# Fitting a helical minibinder to a Fis-like protein

A lone tyrosine stands out among the leucines, valines and glutamates of the binding site on our target, a putative Fis-like DNA-binding protein from Gammaproteobacteria. Facing it is a 65-residue minibinder with three helices.

Target sequence: MSLDKSKQPLCHQVTQALENYFAQLDGQEVVDLHALVISEVEKPLFEAVLNHTKSNQSKAAKMLGLSRGTLRKKLASYNLDI

Starting binder: SPNKRAIATFQLAMATLLQMLKGDKELMEEAAEAGLRFFREKNPGITEEQFQEAKDYVDNLIEQQ

Computed backbone of the complex, before any changes:
């Protein structure tokens, strides 16, 4: 539902975006929504953190709360290694 | 429409991502830049108008913070 013209918090923007996503499915079955959202979020997140840490993967892993091995695997899956 | 669905998927992902990064505007801006680049690469069939729609959405989210 549309809100007033004032500033809206980000958590409400997430809810609205999810409702709009469902509206765009036009009756199609939702499959693998969790994997879809996670992959769409992780790639720009990891790229931003790598830029922020000047590609220091040890520091990036610490910021993300991941092991270095897990981060390297995910970076490779997204073609973001090095 | 496939392009509208792609934009809606992007908007959902970016709203979620920027919520996770709330409080770190520099990182939010870096994530937005990366997200828009990835979106364009993944969706080469979108129009310039549709890309601008996606960009305006993300810019507005950041500006409101």

Every structure and outcome here is a computed prediction rather than a laboratory measurement. Each trial makes a mutation in the reference, meaning the best binder so far, and compares the two.

## Helices 1 and 2 against the target

Trial 1 is Q19M. In helix 1, binder Q19 rests against target L10 and C11 and hydrogen-bonds to the backbone of C11. With this mutation, the complex is predicted to be more stable. Methionine gives up the hydrogen bond but also reaches target V14, while binder F38 gains contact with target P44 and E47. This greasy patch probably suits a nonpolar side chain better than an amide. Q19M joins the reference.

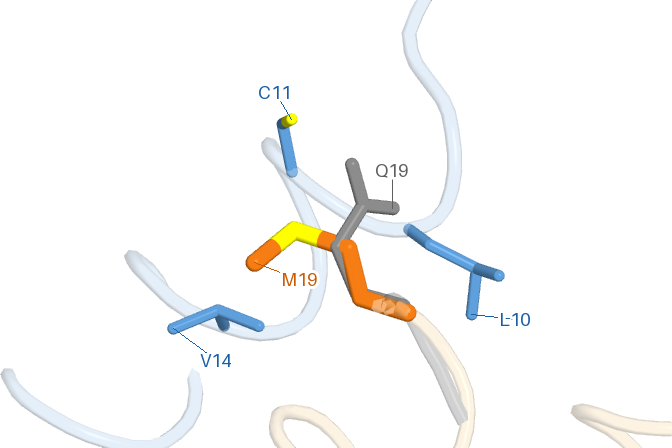
Q19M beside target L10, C11 and V14, with the old side chain gray, the new one orange and target residues blue. The close-ups each come from a single predicted structure, whose polar contacts are dashed; some don't hold up in repeat predictions, and the text doesn't count them.

Trial 2, A31M, changes a helix 2 alanine that only grazes target P44 and A48. The expectation is that it weakens binding greatly. The variant has no reliably predicted pose, perhaps because the helices lie too close here to admit methionine.

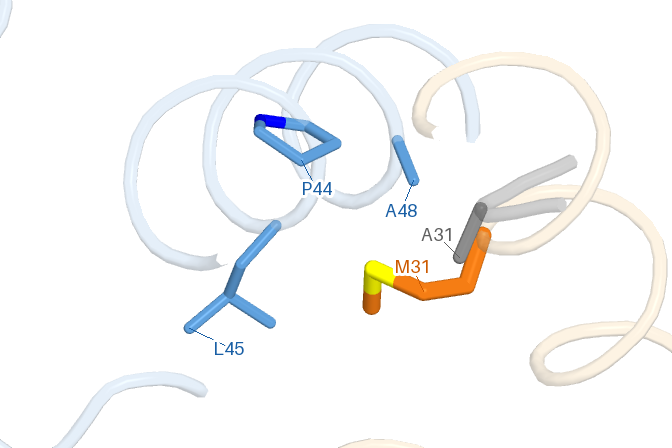
A31M near target P44, L45 and A48.

## Helix 3 and the middle of helix 1

Trial 3, V58A, trims a helix 3 valine with no consistent target contact. This binder is predicted to outbind the reference. Alanine makes no lasting contact either. Elsewhere, binder R5 loses its hydrogen bond to target Q28, and binder T9 and E30 lose their packing against target Y21 and A48, respectively. The contacts do not explain the gain, but V58A is carried forward.

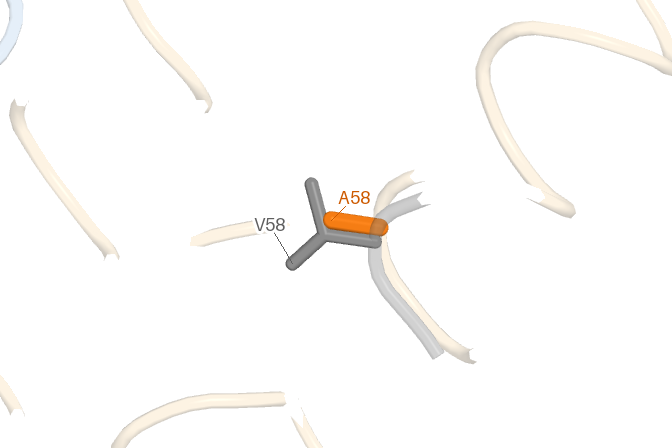
V58A, with no target residue near enough to draw.

Trial 4 is L12R, at a binder leucine nestled among target A17, L18, Y21 and V37. In this variant, the modelled interaction is severely weakened. No dependable pose emerges, and the likely reason is the cost of burying a long, charged side chain in a hydrophobic pocket.

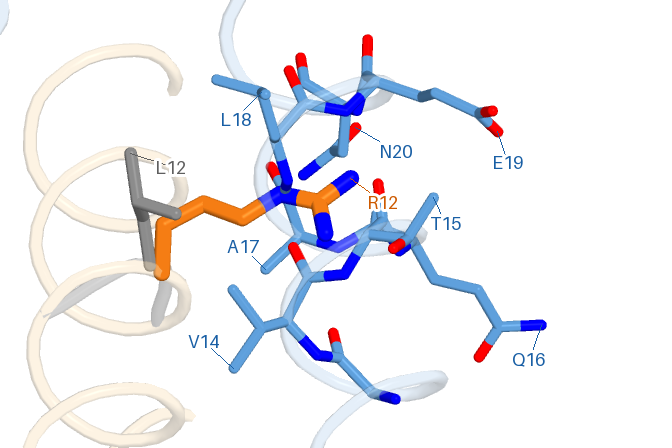
L12R laid onto the earlier design's pose, with target residues including V14, A17 and L18.

Trial 5, Q65I, alters the binder's terminal residue, which lies against target L10. Judged against the reference, its predicted hold is far looser. Isoleucine still meets target L10, but binder L61 no longer does. That loss may contribute, though it hardly explains so large a drop.

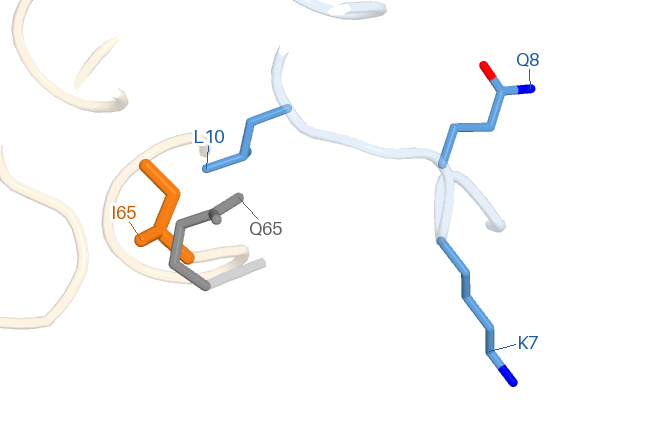
Q65I beside target K7, Q8 and L10.

## From the polar rim to the tyrosine

Trial 6, E30A, removes a helix 2 glutamate that hydrogen-bonds to target N51. The computed verdict is neutral. Alanine only brushes target A48, and binder L27 loses contact with target H52, which suggests that the hydrogen bond is worth little. A tie leaves the reference unchanged.

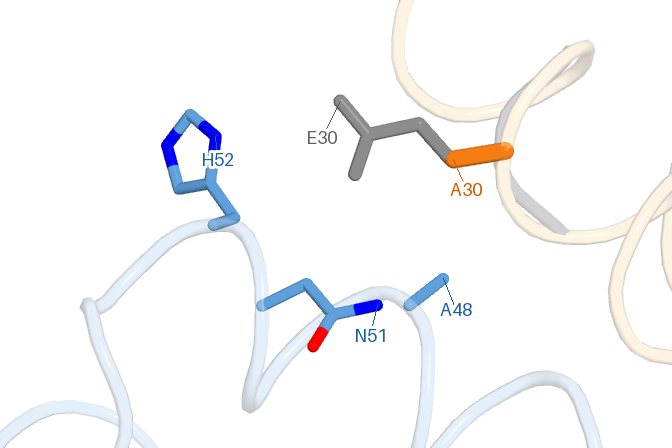
E30A near target A48, N51 and H52.

Trial 7 is T9L, where the binder's threonine touches target L36 and E40. Once the binder acquires it, the complex is expected to be more stable. Leucine keeps those neighbors and adds target Y21. Binder R5 also gains contact with that tyrosine, while binder L12 loses it and binder K22 leaves target L10. The larger nonpolar side chain plausibly spans the space between target Y21 and L36 better. T9L enters the reference.

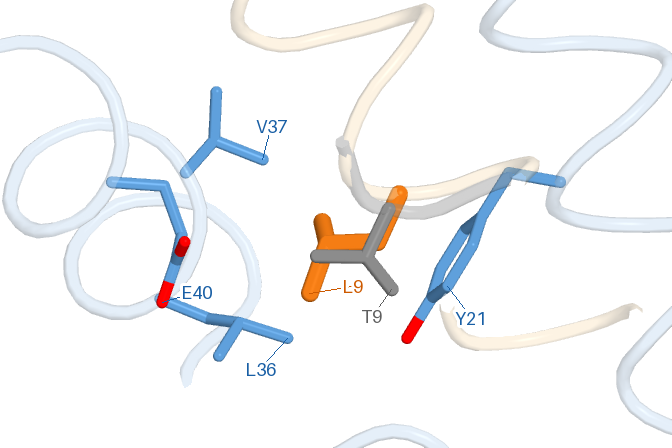
T9L among target Y21, L36, V37 and E40.

## Along the hydrophobic face

Trial 8, Y57Q, replaces a helix 3 tyrosine that skims target Q13 and A17. The prediction is that it weakens binding. Glutamine has no persistent target contact, although binder K22 returns to target L10. The ring may shelter the interface edge or support the binder's own fold.

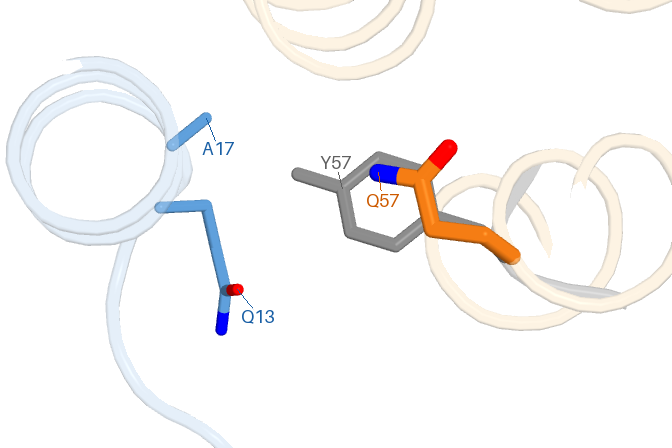
Y57Q near target Q13 and A17.

Trial 9, T16V, swaps a hydroxyl for a methyl on a binder residue that leans on target V41. In the predictions, this binder matches the reference. Valine touches target V14 as well as V41, but the similar shapes apparently serve equally well, and threonine stays.

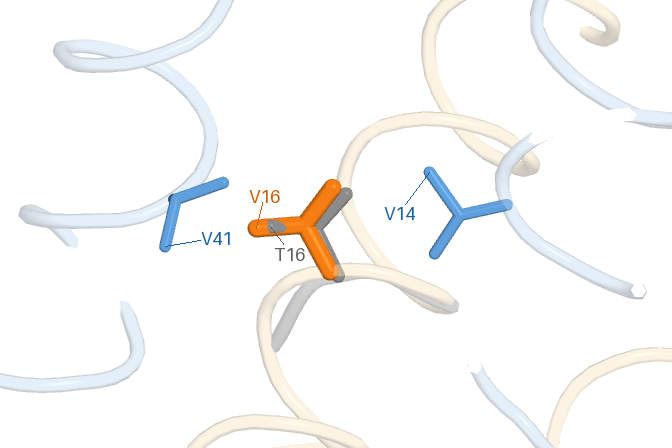
T16V with target V14 and V41.

Trial 10 is M20I, at a binder methionine in light contact with target V41 and L45. The modelled interaction is preserved. Isoleucine grazes only target V41, and binder K22 regains target L10. This position seems too peripheral for a swap between nonpolar residues to matter.

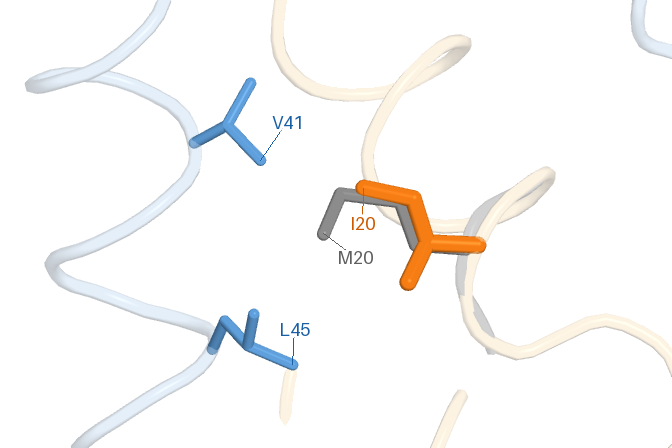
M20I near target V41 and L45.

## The charged side of helix 2

Trial 11, R37K, changes the binder arginine that forms a salt bridge with target E47. Compared with the reference, the predicted grip is neither firmer nor looser. Lysine makes the same bridge, so either positive group appears adequate.

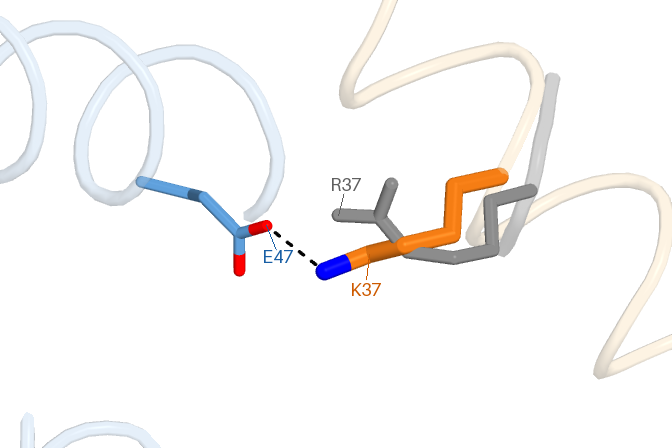
R37K opposite target E47.

Trial 12, E30K, reverses the charge of binder E30, which in the current reference only brushes target A48 and N51. It comes out neutral in the computation. Lysine settles against both and hydrogen-bonds to N51. With glutamate, alanine and lysine faring alike, this looks like a tolerant rim position.

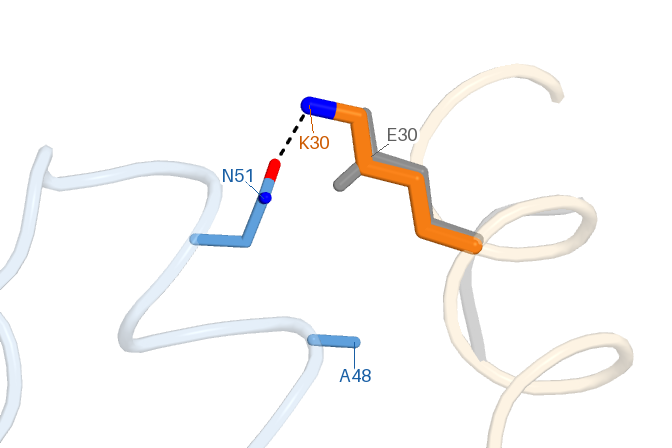
E30K beside target A48 and N51.

## Around the target's N-terminal helix

Trial 13 is N60L, at a helix 3 asparagine with no regular partner on the target. With leucine there, the complex is predicted to be as stable as before. The new side chain finds no partner either, which probably explains the tie.

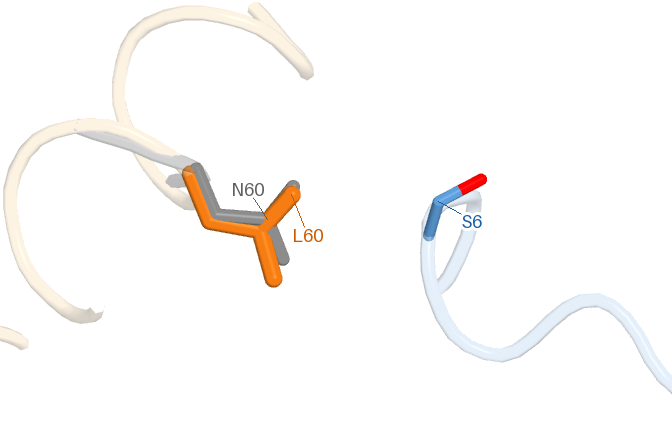
N60L with target S6.

Trial 14, K4I, replaces a binder lysine that just reaches target Q24. Binding is expected to be unchanged. Isoleucine sits more fully against Q24, but binder R5 loses target Y21 and binder A8 loses target N20. These shifts may cancel out.

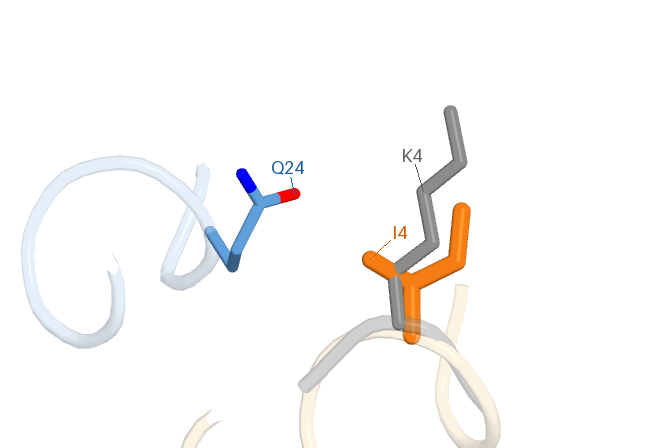
K4I beside target Q24.

Trial 15, A15L, enlarges a binder alanine tucked against target Q13 and V14. This binder is predicted to underperform the reference. Leucine touches the same residues, while binder L61 loses target Q13. The extra bulk probably crowds a spot that alanine already fills.

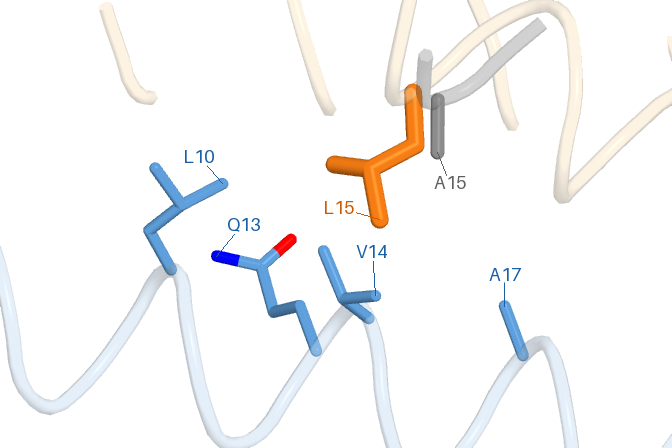
A15L among target L10, Q13, V14 and A17.

Trial 16, N60T, returns to binder N60, still without a consistent target contact. In this variant, the computed interaction holds level. Threonine also stays clear of the target, and together with the leucine result this suggests that the position has little say in the interface.

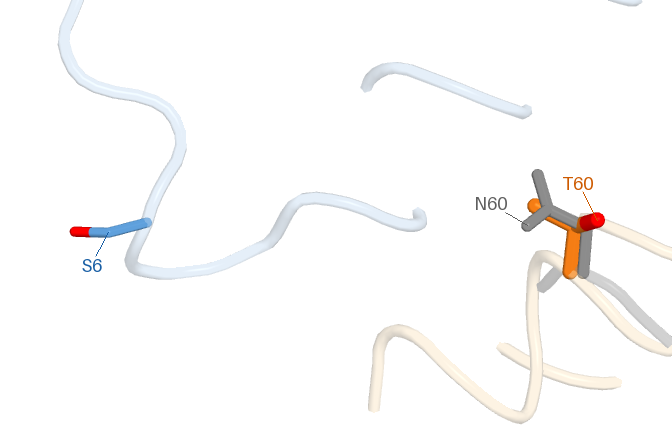
N60T with target S6.

## Helix 2 beside the target's proline

Trial 17, A31Q, puts glutamine in place of the binder alanine that lightly touches target P44 and A48. Next to the reference, its predicted hold is much looser, and no trustworthy pose results. Polar glutamine and nonpolar methionine both fare badly here, so size is the likely problem.

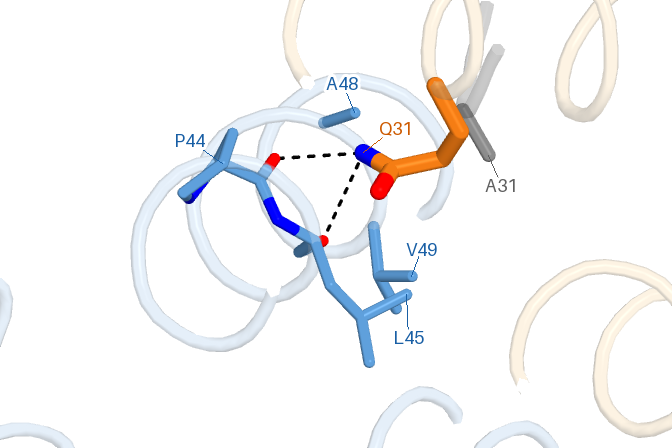
A31Q near target P44, L45, A48 and V49.

Trial 18 is F38R, at a binder phenylalanine lying across target K43, P44 and E47. The predicted verdict is neutral. Arginine still rests on target K43 and P44 and forms a salt bridge with E47, but it brings its positive charge close to that of K43. Attraction and repulsion may offset each other, and phenylalanine stays.

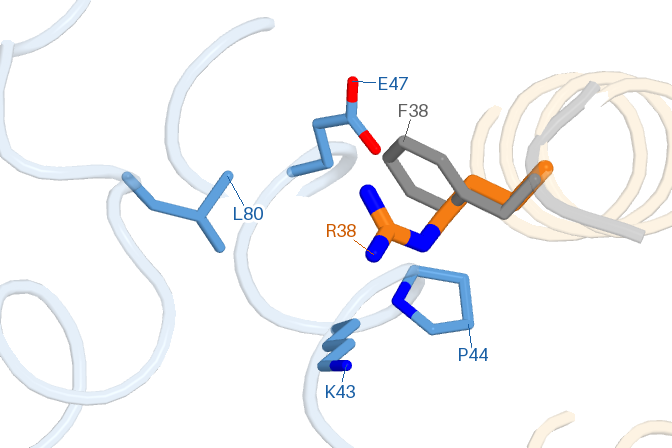
F38R with target K43, P44, E47 and L80.

## The whole interface

The best design is T9L+Q19M+V58A. It is predicted to bind far better than the start, and its interface is modelled with confidence.

Final binder: SPNKRAIALFQLAMATLLMMLKGDKELMEEAAEAGLRFFREKNPGITEEQFQEAKDYADNLIEQQ

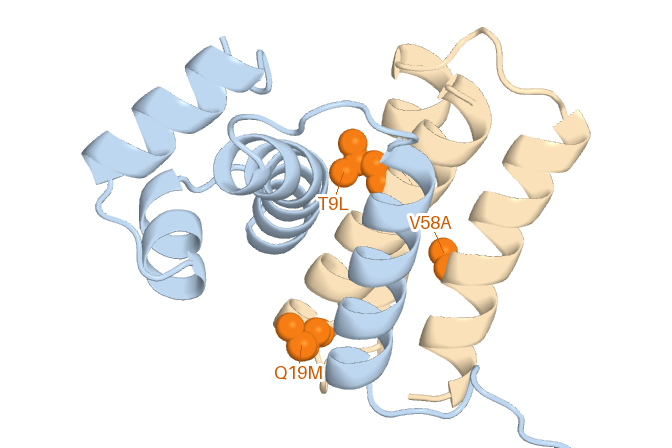
The final complex, with the target pale blue, the binder pale orange and the side chains of T9L+Q19M+V58A as orange spheres.

## What this target wants from a binder

The predictions favor a largely nonpolar face on helix 1. That means leucine at binder position 9 against target Y21 and L36, leucine at 12 against target A17 and L18, and methionine at 19 over target L10, C11 and V14. Threonine and valine serve equally at binder position 16. Binder L17, L18 and L21 extend this face, though no trial tests them.

Around it, the predictions accept arginine or lysine at binder position 37 opposite target E47, and phenylalanine or arginine at 38. Toward the binder's C terminus they prefer tyrosine to glutamine at 57, alanine to valine at 58, and glutamine to isoleucine at 65, for reasons the contacts leave unclear. Binder positions 4, 20, 30 and 60 tolerate the substitutions tried without benefiting from them.

Above all, the predictions argue against arginine in the pocket around binder position 12, and against bulk where a binder alanine sits close to the target, at 15 and especially at 31. A side chain that hardly touches the target may still have no room to grow.